Biochemist: The target is an Arm DNA-binding domain-containing protein from Pseudomonadota: MQCARPHRKNRRISISDAQGLYLLVKPNGTKLWRLKYRFGGKETALSFGAYPEVSLINARRARESAREELRNGQDPSLTRQQKRAEAVRTSI

The starting nanobody, numbered sequentially along the chain, is: EVQLVESGGGLVQTGDSLRLSCAASGSISSSSTMAWFRQAPGKQRELVARVGSRGSPEYADFAKVRFTISRDTAKQTVYLQMSSLRPEDTAVYYCAVLDDFDLYWGQGTQVTVSS

Structural biologist: Every structure and outcome here is a computed prediction, with nothing measured in a lab.

Biochemist: Take R50→M with D102→E. The binder's R50, in CDR2, forms a salt bridge with target E68, rests against R71 and hydrogen-bonds to N72. Its D102, in CDR3, touches target R38. Is the variant likely to be stickier?

Structural biologist: No, it is predicted to be far less sticky, with no reliable placement on the target. Methionine cannot reproduce arginine's polar contacts, but either mutation could be responsible.

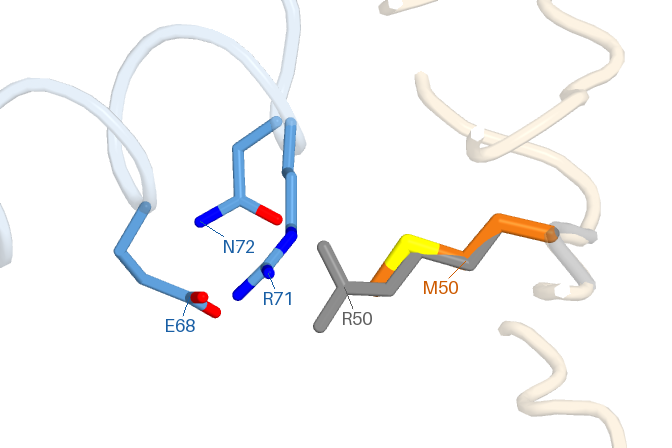
R50→M overlaid on the earlier pose near target E68, R71 and N72, with the old side chain gray, the new one orange and target residues blue. The close-ups each come from a single predicted structure, whose polar contacts are dashed; the text counts only contacts that most of the models share.

Biochemist: The binder's L103, in CDR3, makes backbone hydrogen bonds with target R38 and G40 and nestles against F39 and L70. True or false: L103→A would favor binding.

Structural biologist: False; it is predicted to disfavor binding strongly, leaving the arrangement uncertain. Alanine offers the same backbone groups, so the missing side-chain bulk probably matters.

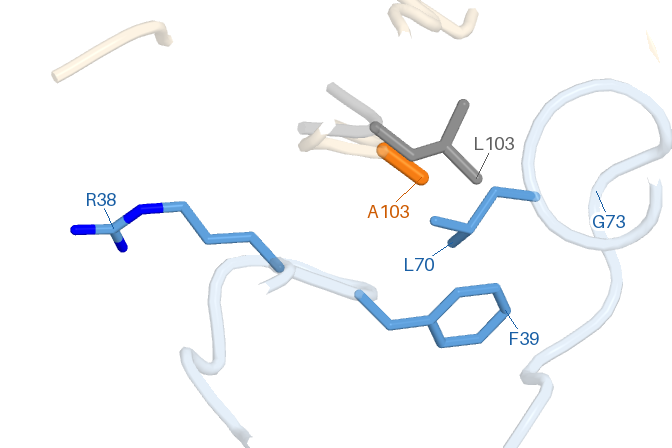
L103→A with target R38, F39, L70 and G73.

Biochemist: In CDR3, L98 lies against target L70 and R71. If we combine L98→I with D102→E, beside target R38, does the binder hold on differently?

Structural biologist: Yes, it is predicted to hold on better, and becomes the best design so far. I98 keeps only the R71 contact, while the longer E102 adds a salt bridge to R38. Binder D100 now pairs with target R67, and binder L103 and Y104 reach target G41. The loop may be better seated overall.

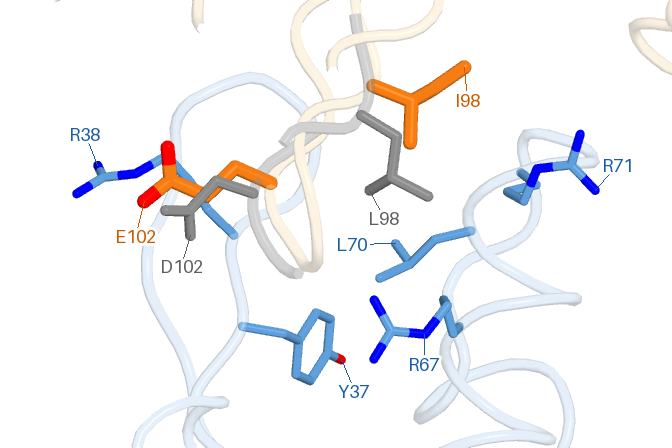
L98→I and D102→E with target Y37, R38, R67, L70 and R71.

Biochemist: Binder I98 now touches target R71. Could the reversal I98→L, keeping E102, boost binding?

Structural biologist: No, it is predicted to reduce binding sharply, and no dependable complex emerges. So isoleucine appears to matter alongside E102, although leucine was accommodated alongside D102. Branching nearer the backbone may help shape the loop.

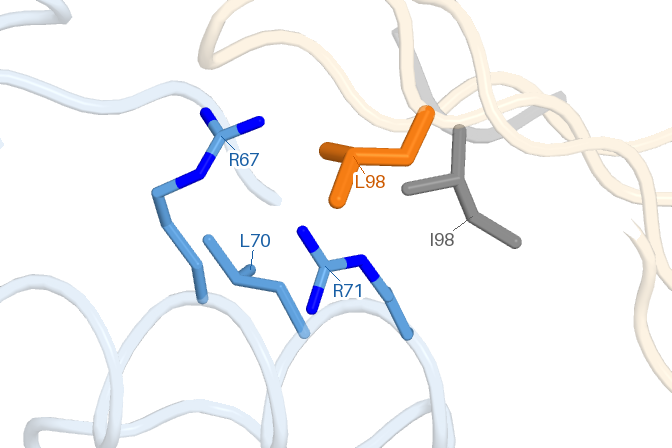
I98→L with target R67, L70 and R71.

Biochemist: Binder E102 lies against target R38 and forms a salt bridge with it. Is E102→S likely to make the binder stickier?

Structural biologist: Yes, it is expected to be stickier, and we carry it forward. Serine still touches R38, without the salt bridge. Binder L103 shifts from target L70 toward G73, and the G41 contacts disappear. These changes don't readily explain the gain, but the charge pair appears dispensable.

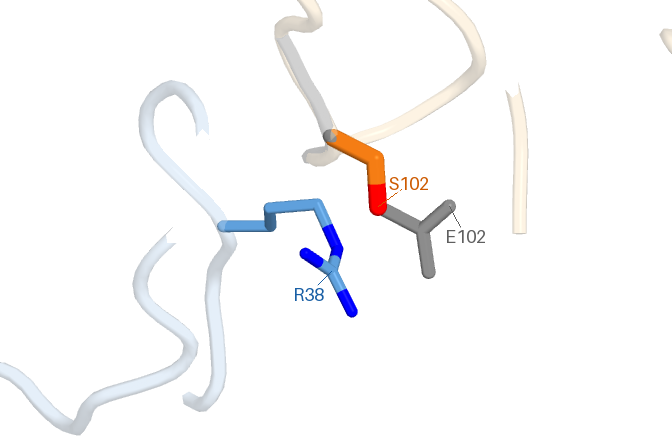
E102→S with target R38.

Biochemist: Binder R50 now hydrogen-bonds to target N72 and the backbone of R71, despite being near R71's positive charge. True or false: R50→Y would favor binding.

Structural biologist: False; predicted binding falls steeply, with no trustworthy pose. Tyrosine removes the like-charge encounter, but its rigid ring probably cannot match arginine's reach and multiple hydrogen-bond donors.

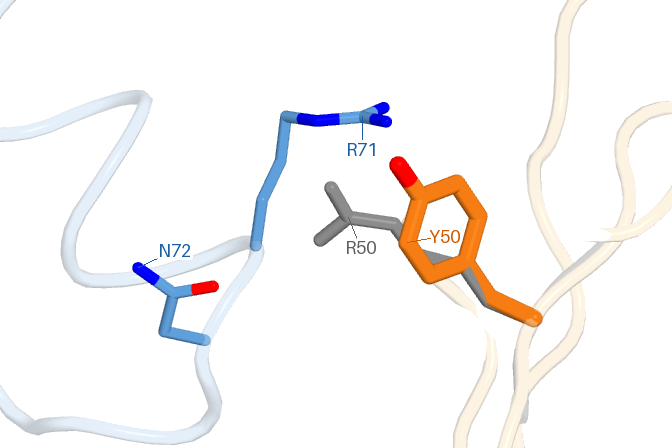
R50→Y overlaid on the earlier pose near target R71 and N72.

Biochemist: In CDR3, D100 forms a salt bridge with target R67, and S102 touches target R38. With D100→E and S102→T, does the hold change?

Structural biologist: Yes, it is expected to loosen greatly, and the binder's position is unresolved. Both mutations preserve chemical character while adding a carbon. The loop may be sensitive to shape, though I can't separate their effects.

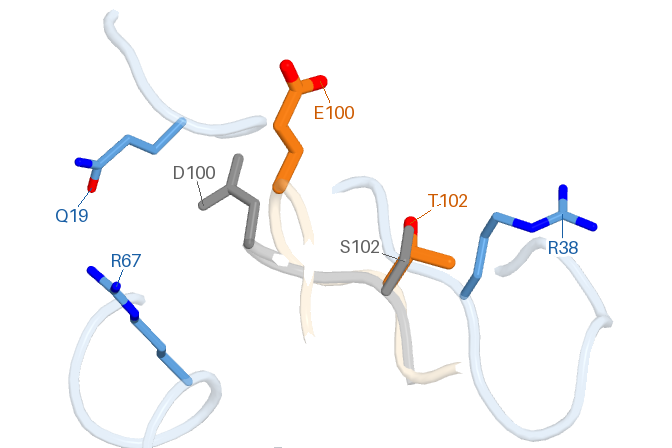
S102→T and D100→E with target Q19, R38 and R67.

Biochemist: Binder I98 contacts target R71, while L103 pairs with the backbone of target R38 and G40 and leans on F39 and G73. Could I98→V with L103→V boost binding?

Structural biologist: No, the pair is expected to reduce binding. V98 still touches R71, and V103 keeps the backbone bonds and F39, trading G73 for L70. Shorter side chains may fill the space less well at either position.

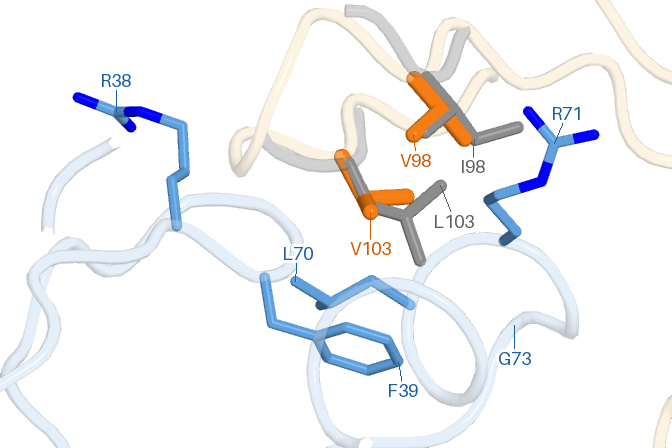
L103→V and I98→V with target R38, F39, L70, R71 and G73.

Biochemist: The binder's T33, in CDR1, hydrogen-bonds to target R71, and its D100 pairs with target R67. Are T33→E and D100→G together likely to make it stickier?

Structural biologist: Yes, it is predicted to be stickier, giving a new best design so far. E33 forms a salt bridge with R71, while G100 only grazes R67. An acid suits that positively charged helix face, and glycine may let CDR3 bend more easily. Either or both could account for the gain.

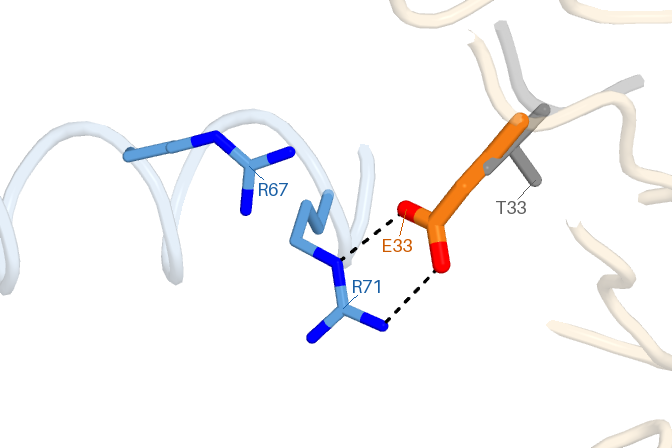
T33→E with target R67 and R71.

Biochemist: Binder R50 again pairs with target E68, besides contacting R71 and N72. Binder L103 sits against target F39 and G73. True or false: R50→E with L103→M would favor binding.

Structural biologist: False; it would strongly disfavor predicted binding, and no convincing complex forms. Glutamate might suit R71, but would be expected to repel E68. Methionine's own effect remains unknown.

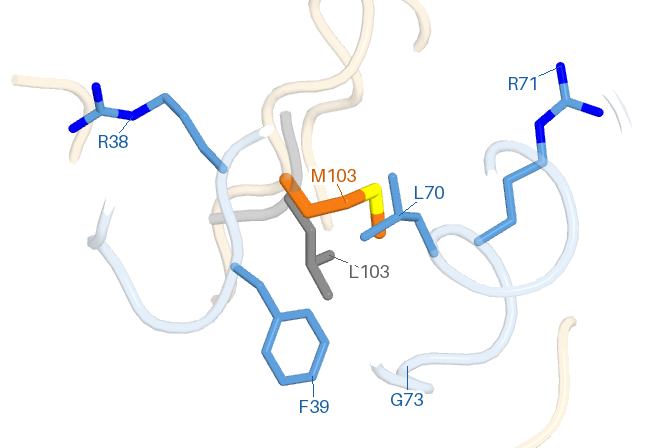
L103→M with target R38, F39, L70, R71 and G73.

Biochemist: If we make only L103→Y, at that binder position against target F39 and G73, does the hold change?

Structural biologist: Yes, the modelled hold is much weaker. Tyrosine retains those contacts and the backbone bonds, but the binder's framework residue W105 loses contact with target G73. The large ring may displace its surroundings.

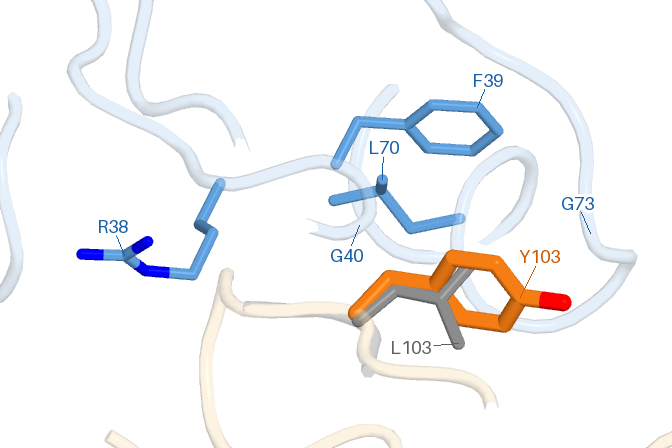
L103→Y with target R38, F39, G40, L70 and G73.

Biochemist: The binder's Y104, in CDR3, lies against target R38. Could Y104→W boost binding?

Structural biologist: No, predicted binding stays level, so we keep tyrosine. Tryptophan also rests on R38. Aromatic faces suit arginine, and the larger ring apparently adds nothing useful.

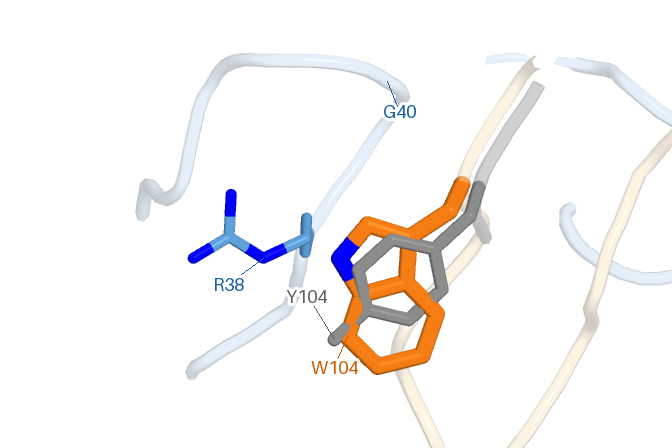
Y104→W with target R38 and G40.

Biochemist: Binder R50 engages target E68, R71 and N72, and binder S102 touches target R38. Is R50→N with S102→G likely to be stickier?

Structural biologist: No, it is expected to be much less sticky, without a credible docking arrangement. Asparagine is polar but short and uncharged, and glycine may make CDR3 too flexible. The harm fits the earlier R50 replacements, without isolating the cause.

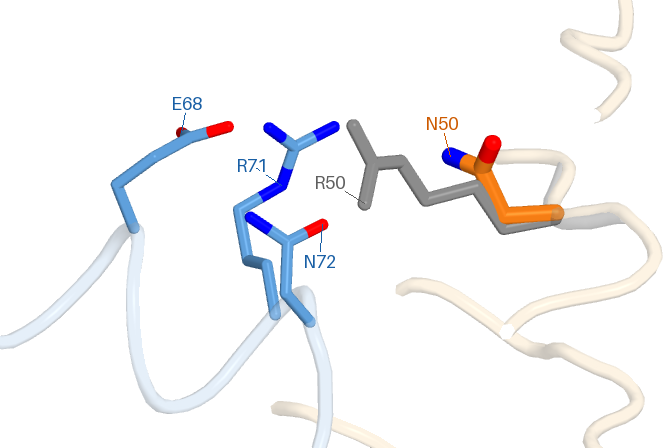
R50→N overlaid on the earlier pose near target E68, R71 and N72.

Biochemist: The binder's F101, in CDR3, sits among target Q19, L35, Y37, R63, R67 and L70, with a backbone hydrogen bond to R38. Its L103 touches target F39 and G73. True or false: F101→R with L103→H would favor binding.

Structural biologist: False; computed binding drops sharply, and the placement is unreliable. Arginine would bring positive charge into a partly hydrophobic pocket bordered by arginines. That is a plausible cause, though histidine could contribute.

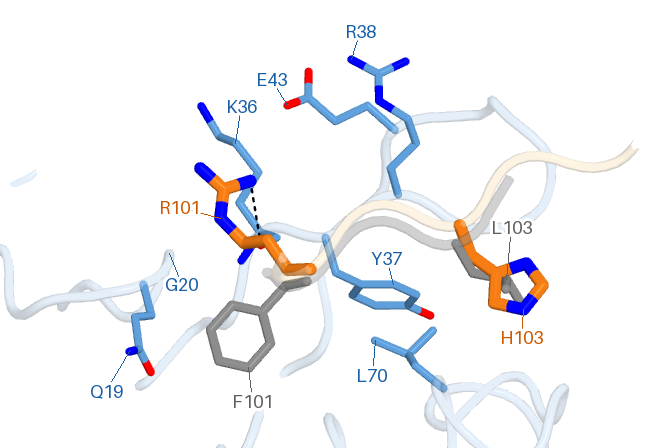
F101→R and L103→H with target Q19, K36, Y37, R38 and L70.

Biochemist: If we swap in L103→Q, where the binder's leucine meets target F39 and G73, does it hold on differently?

Structural biologist: Not really; the predicted hold is about the same, and leucine stays. Glutamine loses G73 but keeps F39 and the backbone pairing. It adds hydrogen bonds to the backbone of target G40 and G41, and binder Y104 reaches G41. These may offset the lost hydrophobic contact, suggesting that a polar residue of suitable size can fit.

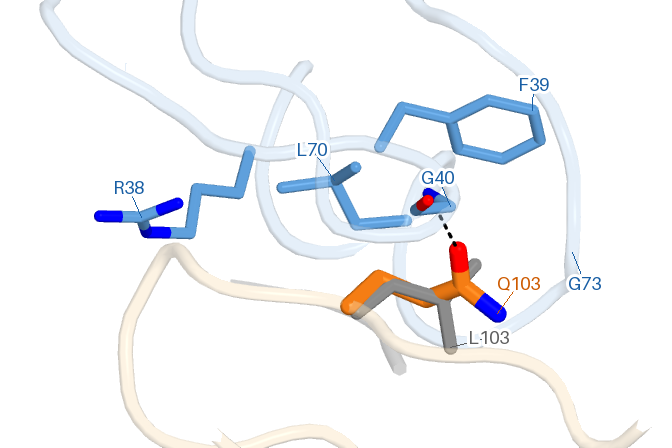
L103→Q with target R38, F39, G40, L70 and G73.

Biochemist: The binder's E58, in CDR2, forms a salt bridge with target R71. Could E58→P, together with L103→F beside target F39 and G73, boost binding?

Structural biologist: No, the variant is predicted to bind more weakly. P58 makes no consistent target contact, while F103 keeps leucine's contacts and adds target L70. Proline might strain the backbone, or the ring might crowd the site, as tyrosine may have done.

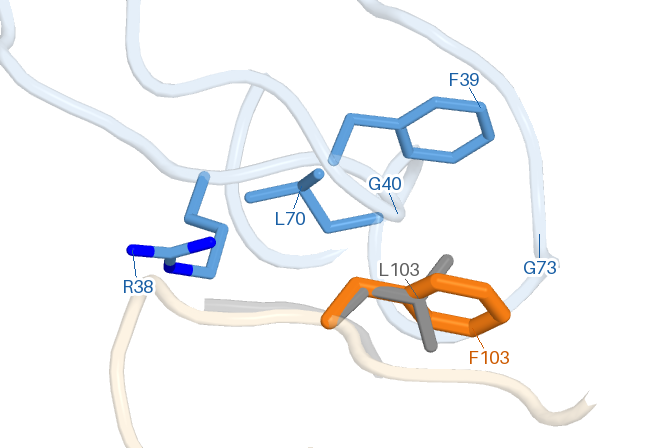
L103→F with target R38, F39, G40, L70 and G73.

Biochemist: Binder F101 occupies the pocket around target L35, Y37 and L70, and binder L103 meets target F39 and G73. Is F101→R with L103→K likely to be stickier?

Structural biologist: No, it is expected to be far less sticky, and the prediction cannot place the binder with confidence. Both mutations replace hydrophobic side chains with positive ones against an arginine-rich surface. Their separate costs are unknown.

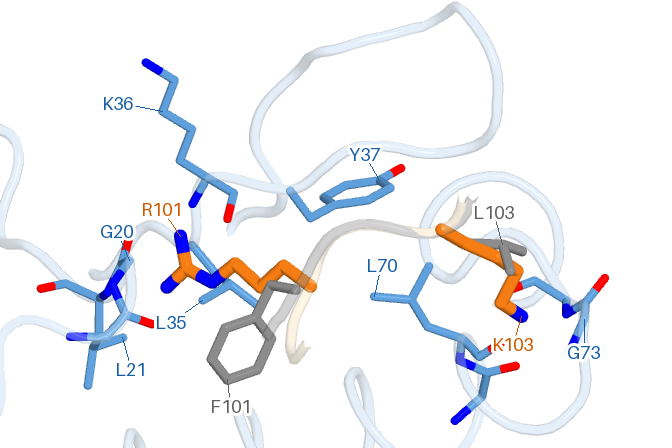
F101→R and L103→K overlaid on the earlier pose near target Q19, L35, Y37, L70 and G73.

Biochemist: Binder E58 still pairs with target R71. True or false: E58→L would favor binding.

Structural biologist: False; predicted binding is essentially unaffected, so glutamate stays. Leucine makes no lasting target contact. The salt bridge seems expendable, perhaps because binder E33 also pairs with R71. Its loss alone therefore probably doesn't explain the result for E58→P with L103→F.

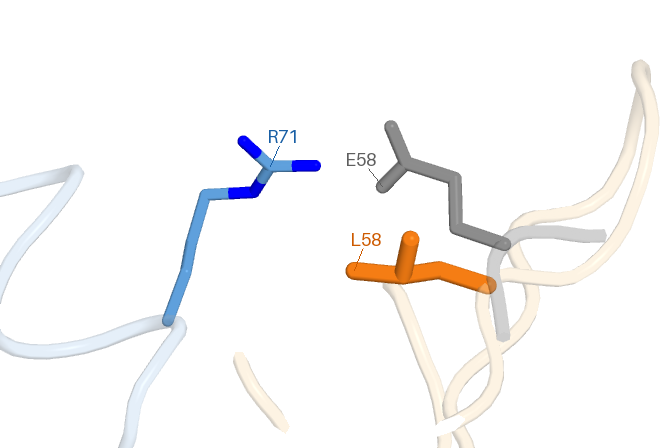
E58→L with target R71.

Biochemist: Which design comes out best overall?

Structural biologist: The one carrying T33→E, L98→I, D100→G and D102→S relative to the start. It has a confidently modelled interface and is predicted to bind far better than the starting design.

Its sequence is: EVQLVESGGGLVQTGDSLRLSCAASGSISSSSEMAWFRQAPGKQRELVARVGSRGSPEYADFAKVRFTISRDTAKQTVYLQMSSLRPEDTAVYYCAVIDGFSLYWGQGTQVTVSS

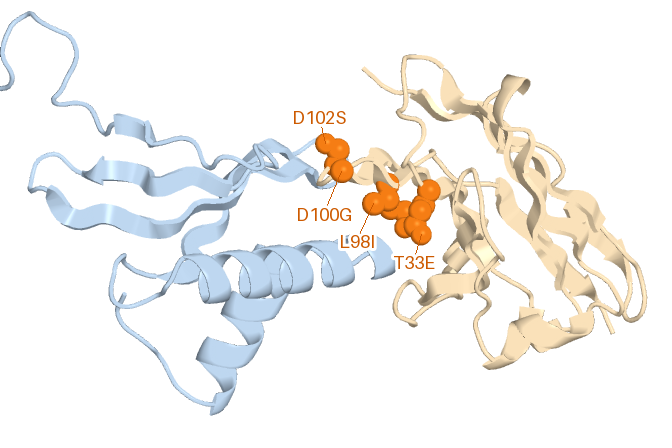
The whole final complex, with the target pale blue, the binder pale orange and side chains that differ from the start as orange spheres.

Biochemist: What does this target want from a binder?

Structural biologist: The predictions favor a CDR3 that pairs its backbone with target R38 and G40. Binder F101 fills the neighboring pocket around target L35, Y37 and L70, though it was never changed alone. Binder position 103 favors a medium-sized side chain against target F39, either leucine or glutamine. Isoleucine suits binder position 98, serine suits 102, and either tyrosine or tryptophan serves at 104.

Along the target's helix, they favor keeping binder R50 to engage E68, R71 and N72. Binder E33, facing target R71, is favored in combination with G100. The framework's F37 and W105 add aromatic contacts around target G73, although neither was varied.

They argue against replacing binder R50, putting alanine or tyrosine at 103, or making 101 and 103 both positive. A salt bridge alone is a poor guide: those from binder positions 58 and 102 can each go without any predicted loss of binding.